A minibinder for protein-L-isoaspartate O-methyltransferase

The starting design is a 91-residue helical minibinder, modelled against protein-L-isoaspartate O-methyltransferase from Pyrobaculum aerophilum. Every structure and binding outcome here is computed rather than measured.

Target sequence: MAKRLVEELERDGIVKSERVKRALLTVPREEFVLPEYRMMAYEDRPLPLFAGATISAPHMVAMMCELIEPRPGMKILEVGTGSGYHAAVCAEAIEKKGRIYTIEIVKELAVFAAQNLERLGYWGVVEVYHGDGKKGLEKHAPFDAIIVTAAADVIPPALIRQLKDGGVMVIPVEERLGQVLYKVVKRGDKIEKKAITYVMFVPLR

Starting binder: SEEVKKRMKMFEKVMKLFRRKLKKLGKMYLGKDDIIDLVEFVIEEFDENGVELSKEHIEKLKELAKKIKAESAGRSDVFYSQIDKLFEAVK

The binder's first helix lies against target loop residues Arg176, Leu177 and Met200. In the loop that follows, binder Met28 nestles among target Pro46, Ser56, Ala57, Met60 and Phe201, while the backbones of binder Met28 and Leu30 hydrogen-bond to those of target Met200 and Tyr198. The fourth helix and the loop before it cover the target strand around Thr197 and Tyr198. Each variant is compared with the baseline, the best design up to that point, and all swaps are in the binder.

1. I'd call Glu12→Gln/Gly26→Val/Phe79→Tyr a heavy loser in predicted binding. In the baseline, binder Glu12 forms a salt bridge with target Arg176, Gly26 skims the target around Pro46, and Phe79 rests on target Thr197. The variant cannot be placed reliably, so its contacts are unknown. Losing the charge or forcing a branched side chain into the loop could be responsible, but the swaps cannot be separated. The starting design stays.

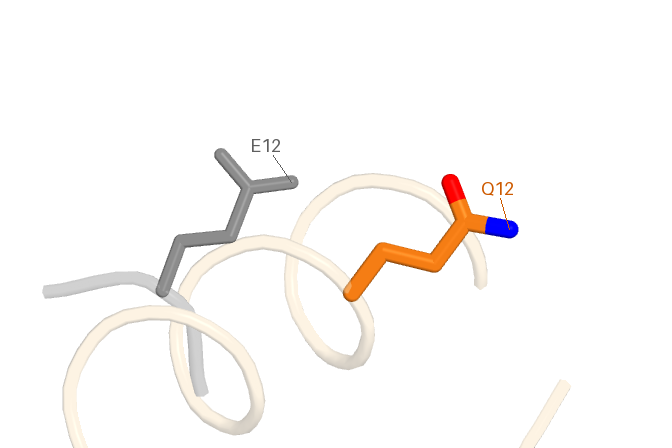
Glu12→Gln, with the old binder laid onto the new pose and no target residue near enough to draw; close-ups show the old side chain gray, the new one orange and target residues blue. These views use one predicted model apiece and draw its polar contacts as dashes; the description keeps to bonds found in a majority of the models.

2. Bottom line on Arg19→Met/Leu25→Lys: greatly improved predicted binding. Binder Arg19 hydrogen-bonds to the backbone of target Leu177 and touches target Met200, whereas methionine lies against target Tyr198 and Val199. Binder Lys16 gains contact with target Leu177, and binder Lys23 replaces Leu22 against target Met200. Position 25 has no lasting contact in either form. A flexible nonpolar chain plausibly suits this hydrophobic patch better than a charged one, although neither swap is tested alone. Both enter the baseline.

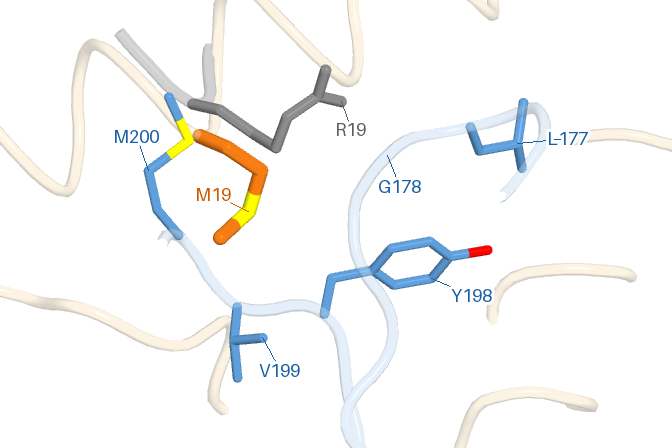
Arg19→Met beside target Leu177, Gly178, Tyr198, Val199 and Met200.

3. Should Met28→Tyr be made, recognition of the target is predicted to deteriorate. Tyrosine keeps the backbone hydrogen bonds to target His59 and Met200 and leans on both residues, but gives up methionine's contacts with target Ser56, Ala57 and Phe201. A broad, rigid ring probably fits this recess less comfortably than a slender chain that can bend. Met28 is retained.

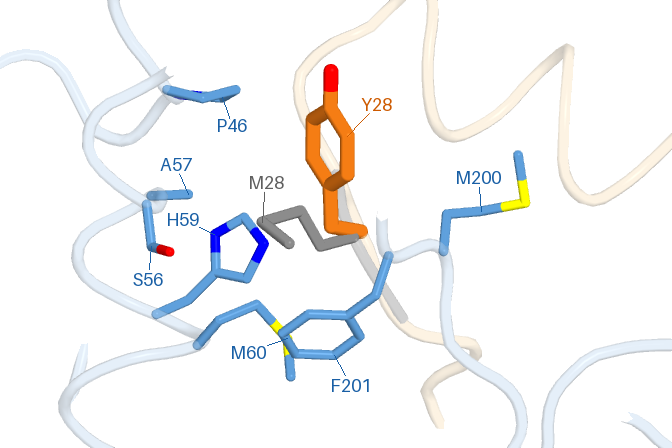
Met28→Tyr among target Pro46, Ser56, Ala57, His59, Met60, Met200 and Phe201.

4. Phe87→Tyr is evaluated for its effect on modelled binding, and the call is neutral. Either ring lies against target Arg176 and Leu177, and the hydroxyl adds a hydrogen bond to that arginine. Such a bond may bring little net benefit, since both partners must give up bonds to water to form it. The baseline is unchanged.

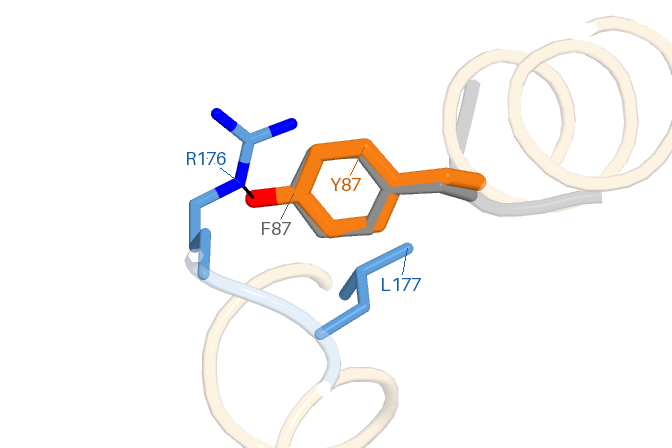
Phe87→Tyr next to target Arg176 and Leu177.

5. There is reason to expect that Gly26→Tyr makes binding neither stronger nor weaker. Where glycine only grazes the surface, tyrosine rests on target Arg45 and Pro46. Meanwhile binder Met28 trades some of its neighbors, and binder Arg75 approaches the like charge of target Lys194. These shifts may offset the added packing. The position evidently has room for a ring, but the swap is not kept.

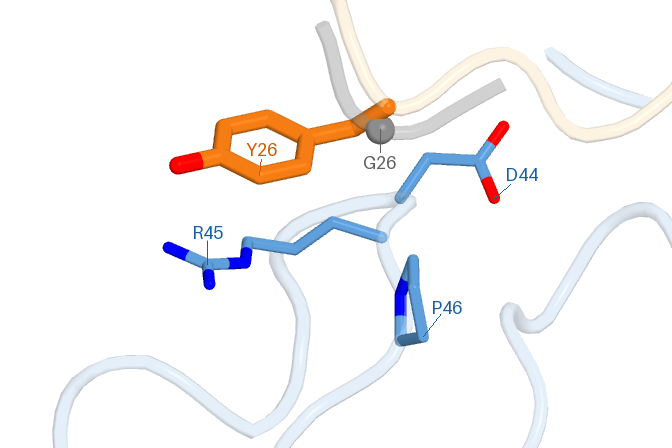
Gly26→Tyr beside target Asp44, Arg45 and Pro46.

6. I'd call Glu12→Asn/Gly26→Gln a loser for predicted binding, by a wide margin. No dependable arrangement of the complex emerges. Asparagine is shorter than glutamate and uncharged, so it cannot reproduce the salt bridge to target Arg176. Because binder position 26 tolerates tyrosine, suspicion leans toward position 12, though glutamine in the loop could carry its own cost. Both swaps are dropped.

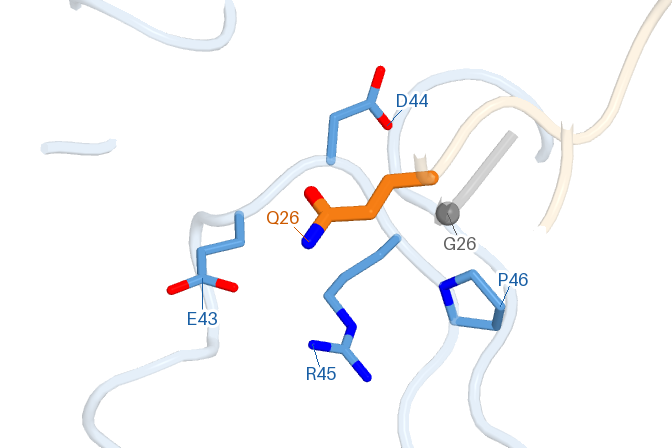
Gly26→Gln with target Glu43, Asp44, Arg45 and Pro46.

7. Bottom line on Lys16→Met/Lys27→Asn: poorer computed binding. Binder Lys16 lies along target Leu177 and Gly178, while methionine there finds no steady partner. Position 27 only brushes target His59 before and after. The lost packing is a possible cause, and a reminder that lysine's long hydrocarbon stem can serve as a contact surface, but an effect of asparagine on the binder loop is not excluded. Both lysines stay.

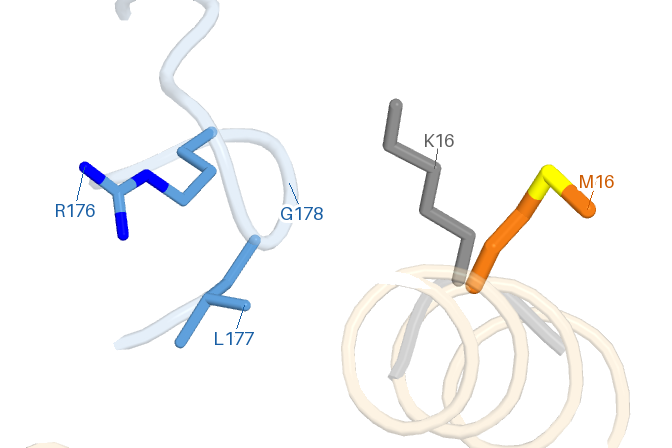
Lys16→Met near target Arg176, Leu177 and Gly178.

8. Should Met15→Asp/Met28→Leu/Ile83→Met be made, recognition is expected to deteriorate sharply. The variant has no trustworthy placement. In the baseline, binder Met15 and Ile83 both press on target Tyr198, and Met15 also meets target Leu177. Aspartate would put a charge in this nonpolar cluster, where shedding water is costly, and leucine would bring a branch into the recess that holds binder Met28. Any of the swaps may contribute, and none is kept.

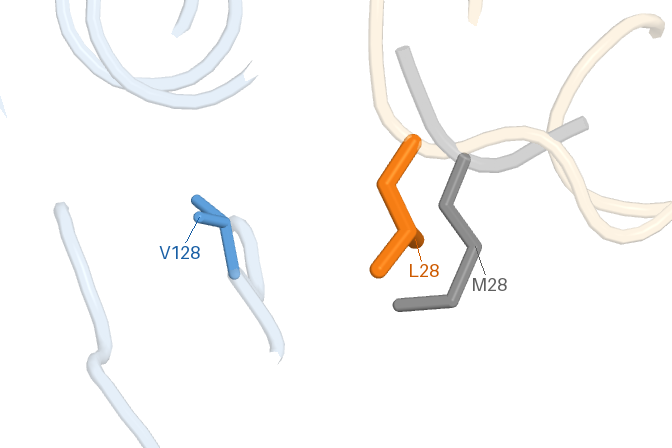
Met28→Leu, with the old binder laid onto the new pose and target Val128 drawn.

9. Phe79→Tyr/Tyr80→Pro/Phe87→Tyr is evaluated for its effect on predicted binding, and the call is favorable. Proline keeps the old tyrosine's contacts with target Val180, Ala195 and Tyr198 and adds target Ile196 and Thr197. The preceding binder loop also engages: Ser76 meets target Ile14, Asp77 meets target Thr197, and the Val78 backbone hydrogen-bonds to that threonine. Position 79 stays marginal, and position 87 keeps its partners. Proline is compact and suits the start of a helix, so it may seat this segment closer to the strand. Phe87→Tyr alone is neutral, but the shares of the other two swaps are unresolved. All three enter the baseline.

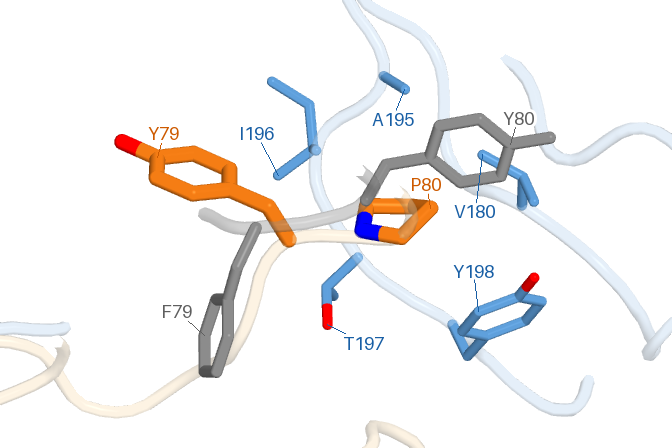
Tyr80→Pro and Phe79→Tyr with target Val180 and Ala195 through Tyr198.

10. There is reason to expect that Lys23→Ala leaves binding about as strong as before. Alanine still touches target Met200, suggesting that the part of the side chain nearest the helix is enough. Binder Met28 shifts away from target Ser56, Ala57 and Phe201 without evident cost, so losing those contacts cannot alone explain the result for Met28→Tyr. The baseline keeps Lys23.

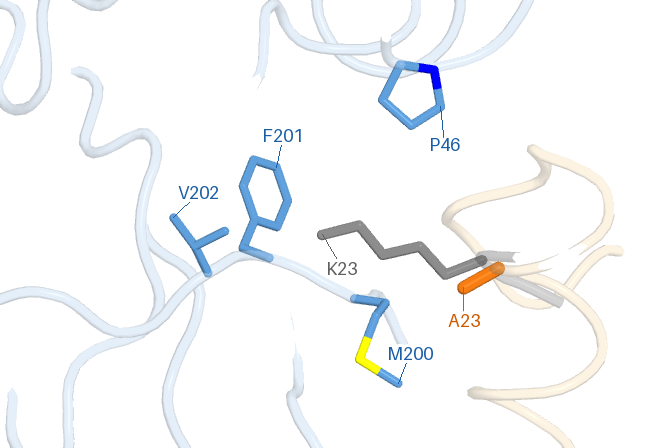
Lys23→Ala near target Pro46, Met200, Phe201 and Val202.

11. I'd call Met19→Ile/Met28→Tyr/Ile83→Tyr a severe loser in modelled binding. The complex is too uncertain for new contacts to be read. Met28→Tyr is unfavorable by itself, and the other swaps alter two side chains that share target Tyr198. Branching at position 19 and extra bulk at 83 might crowd that ring and compound the loss. The baseline stands.

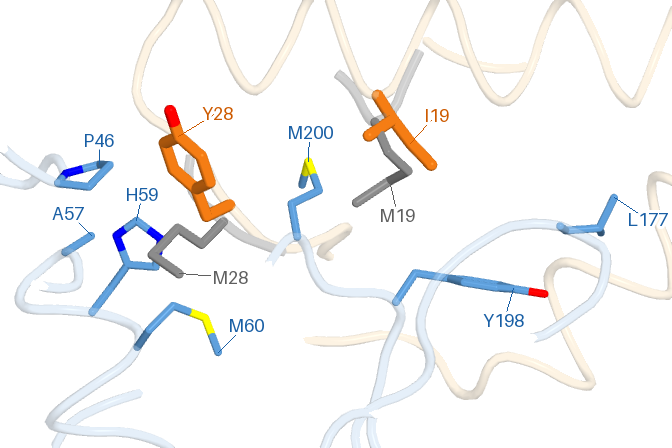
Met28→Tyr and Met19→Ile with target residues including Pro46, His59, Leu177, Tyr198 and Met200.

12. Bottom line on Glu12→Tyr/Met28→Phe/Asp77→Phe: poorer predicted binding. Binder Tyr12 stays against target Arg176 and Leu177 and hydrogen-bonds to the arginine, while Phe77 extends from target Thr197 to Ile196. Binder Phe28 keeps its backbone bonds but loses the same contacts as tyrosine does there. Binder Lys16 and Lys23 also disengage. A ring at position 28 is again a plausible liability, and it could mask a useful swap elsewhere. None is carried forward.

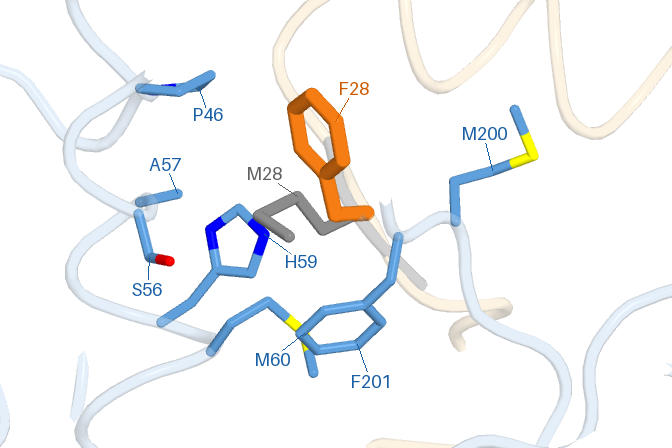
Met28→Phe among target Pro46, Ser56, Ala57, His59, Met60, Met200 and Phe201.

13. Should Met15→Phe/Ser76→Gly/Tyr87→Ile be made, recognition is predicted to deteriorate. Phenylalanine retains methionine's partners, target Leu177 and Tyr198. Glycine, however, nearly loses hold of target Ile14, and isoleucine hardly reaches target Leu177, where tyrosine covers both it and Arg176. Binder Phe11 and Glu12 also lose packing on that target loop. Thinner coverage of the loop may explain the decline, though no single swap can be blamed. The variant is set aside.

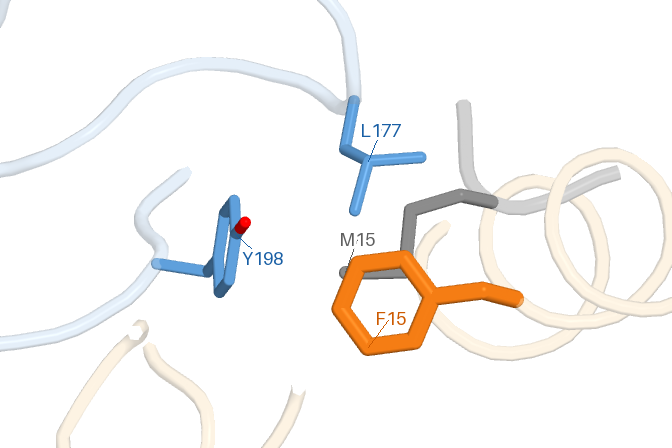
Met15→Phe beside target Leu177 and Tyr198.

14. Leu30→Val is evaluated for its effect on computed binding, and the call is unfavorable. Valine preserves the backbone pairing with target Tyr198, but loses both leucine's packing on that residue and the backbone hydrogen bond to target Thr197. Shorter and branched closer to the main chain, it probably lacks the reach required despite being similarly nonpolar. Leu30 stays.

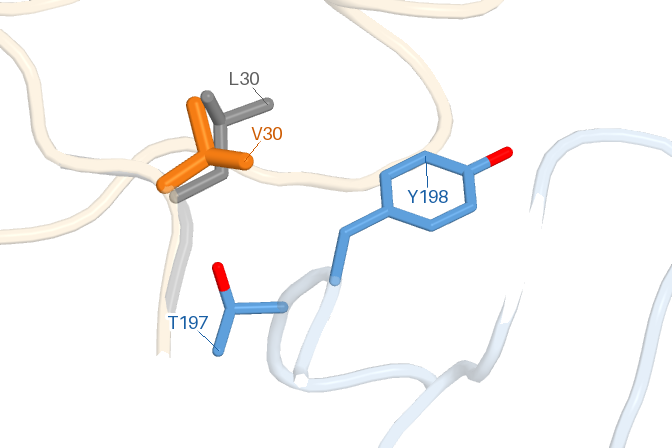
Leu30→Val beside target Thr197 and Tyr198.

15. There is reason to expect that Lys16→Tyr/Lys27→Asn makes binding slightly weaker. Tyrosine lies on target Met200 in place of Leu177 and Gly178, and position 27 remains at the fringe of target His59. Binder Arg75 gains a salt bridge with target Asp12, but binder Tyr29 and Ser76 leave target Ile14. Both variants that replace Lys16 also carry Lys27→Asn, so the cause remains ambiguous. Neither swap is adopted.

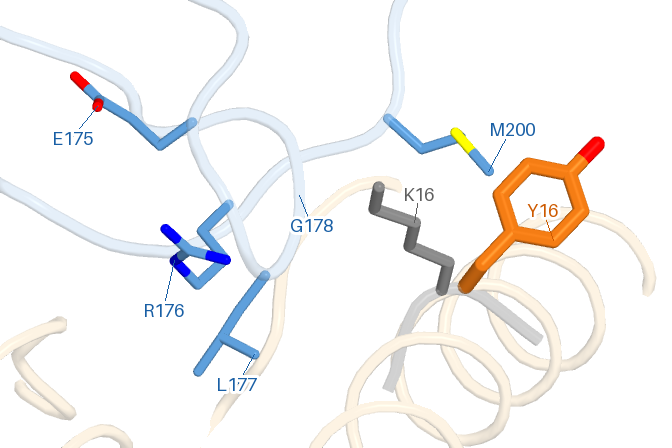
Lys16→Tyr with target Glu175 through Gly178 and Met200.

16. I'd call Asp77→Tyr a narrow winner for predicted binding. Aspartate touches target Thr197, whereas tyrosine spans both that residue and target Ile196. The ring likely offers this partly nonpolar strand a better surface than a small charged group does. Binder Ser76 loses its contact with target Ile14, which may limit the gain. Tyr77 joins the baseline.

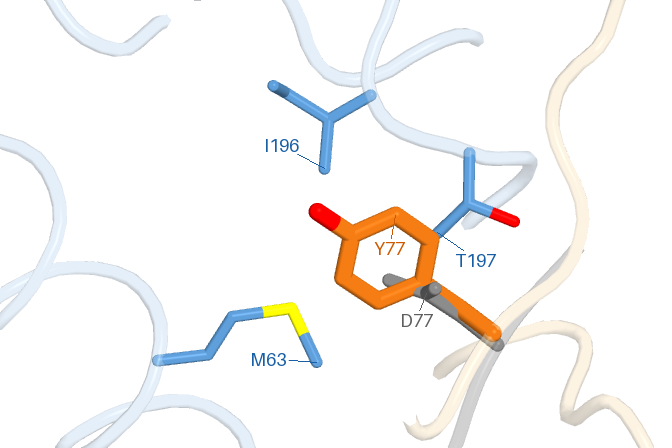
Asp77→Tyr near target Met63, Ile196 and Thr197.

17. Bottom line on Met28→Gln: predicted binding essentially unaffected. Glutamine keeps contact with target Pro46, Ser56, Ala57 and Met60 and preserves both backbone bonds. It loses target Phe201 but adds hydrogen bonds to the backbones of target Ala57 and Met200. The recess appears to accept a polar group on a chain shaped like methionine, perhaps because the amide finds partners there. The baseline keeps Met28.

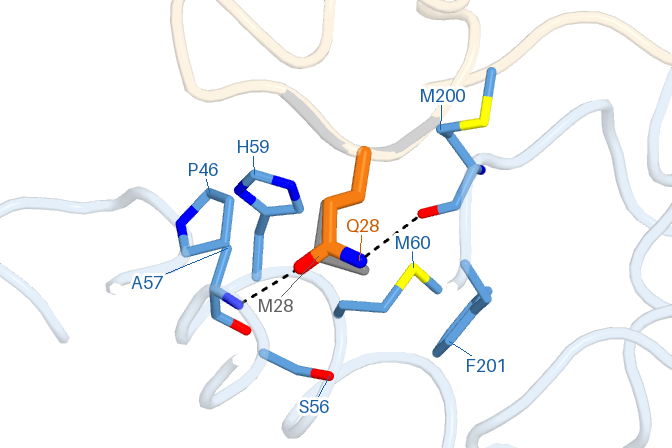
Met28→Gln among target Pro46, Ser56, Ala57, His59, Met60, Met200 and Phe201.

18. Should Tyr29→Met/Val51→Ile be made, recognition is expected to deteriorate. Methionine touches the same target residues as tyrosine, namely Ile14, His59, Met60, Met63 and Thr197, and position 51 has no steady target contact either way. These unchanged contacts do not explain the result. Nearby, binder Lys23 and Leu30 lose hydrogen bonds to target Met200 and Thr197, hinting that the ring helps position the loop, although an indirect effect of Ile51 is possible. Neither swap is kept.

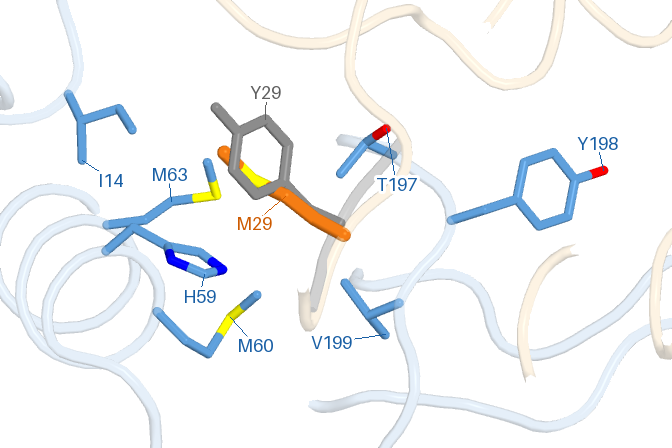
Tyr29→Met with target residues including Ile14, His59, Met60, Met63 and Thr197.

The best design overall is variant 16, which carries Arg19→Met/Leu25→Lys/Asp77→Tyr/Phe79→Tyr/Tyr80→Pro/Phe87→Tyr. Its interface is modelled with confidence, and its predicted binding is far better than that of the start.

Final binder: SEEVKKRMKMFEKVMKLFMRKLKKKGKMYLGKDDIIDLVEFVIEEFDENGVELSKEHIEKLKELAKKIKAESAGRSYVYPSQIDKLYEAVK

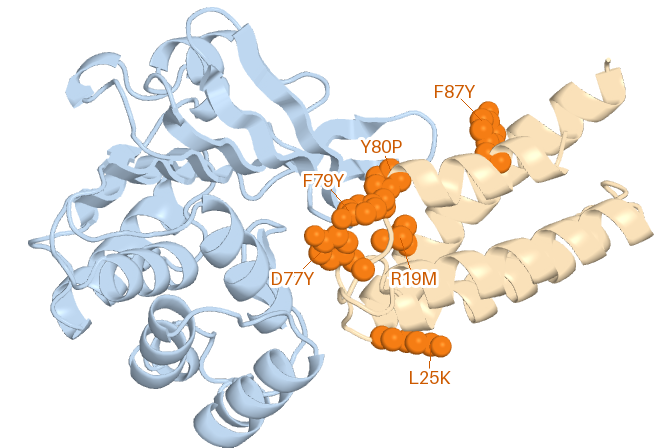
The whole final complex, with the target pale blue, the binder pale orange and the side chains that differ from the start as orange spheres.

The predictions favor a binder that surrounds target Leu177 and Tyr198 with nonpolar side chains: Phe11, Met15 and Met19 from the first helix, Leu30 from the loop and Ile83 from the fourth helix. Beside target Arg176 and Leu177, the better designs have binder Glu12, Lys16 and an aromatic ring at 87, although that evidence comes mostly from combined swaps.

In the binder loop, the predictions favor backbone pairing with target Tyr198 and Met200, a slender methionine or glutamine at 28, and probably tyrosine at 29. Along the target strand from Ala195 to Tyr198, they modestly favor binder Tyr77, and they favor Pro80 in the company of Tyr79 and Tyr87. Binder position 23 tolerates alanine, and 26 tolerates tyrosine.

The clearest things to avoid are a ring at binder position 28 and a shortened side chain at 30. With less certainty, the predictions also disfavor a charge at 15, a neutral amide at 12 and simultaneous changes to the side chains that meet on target Tyr198.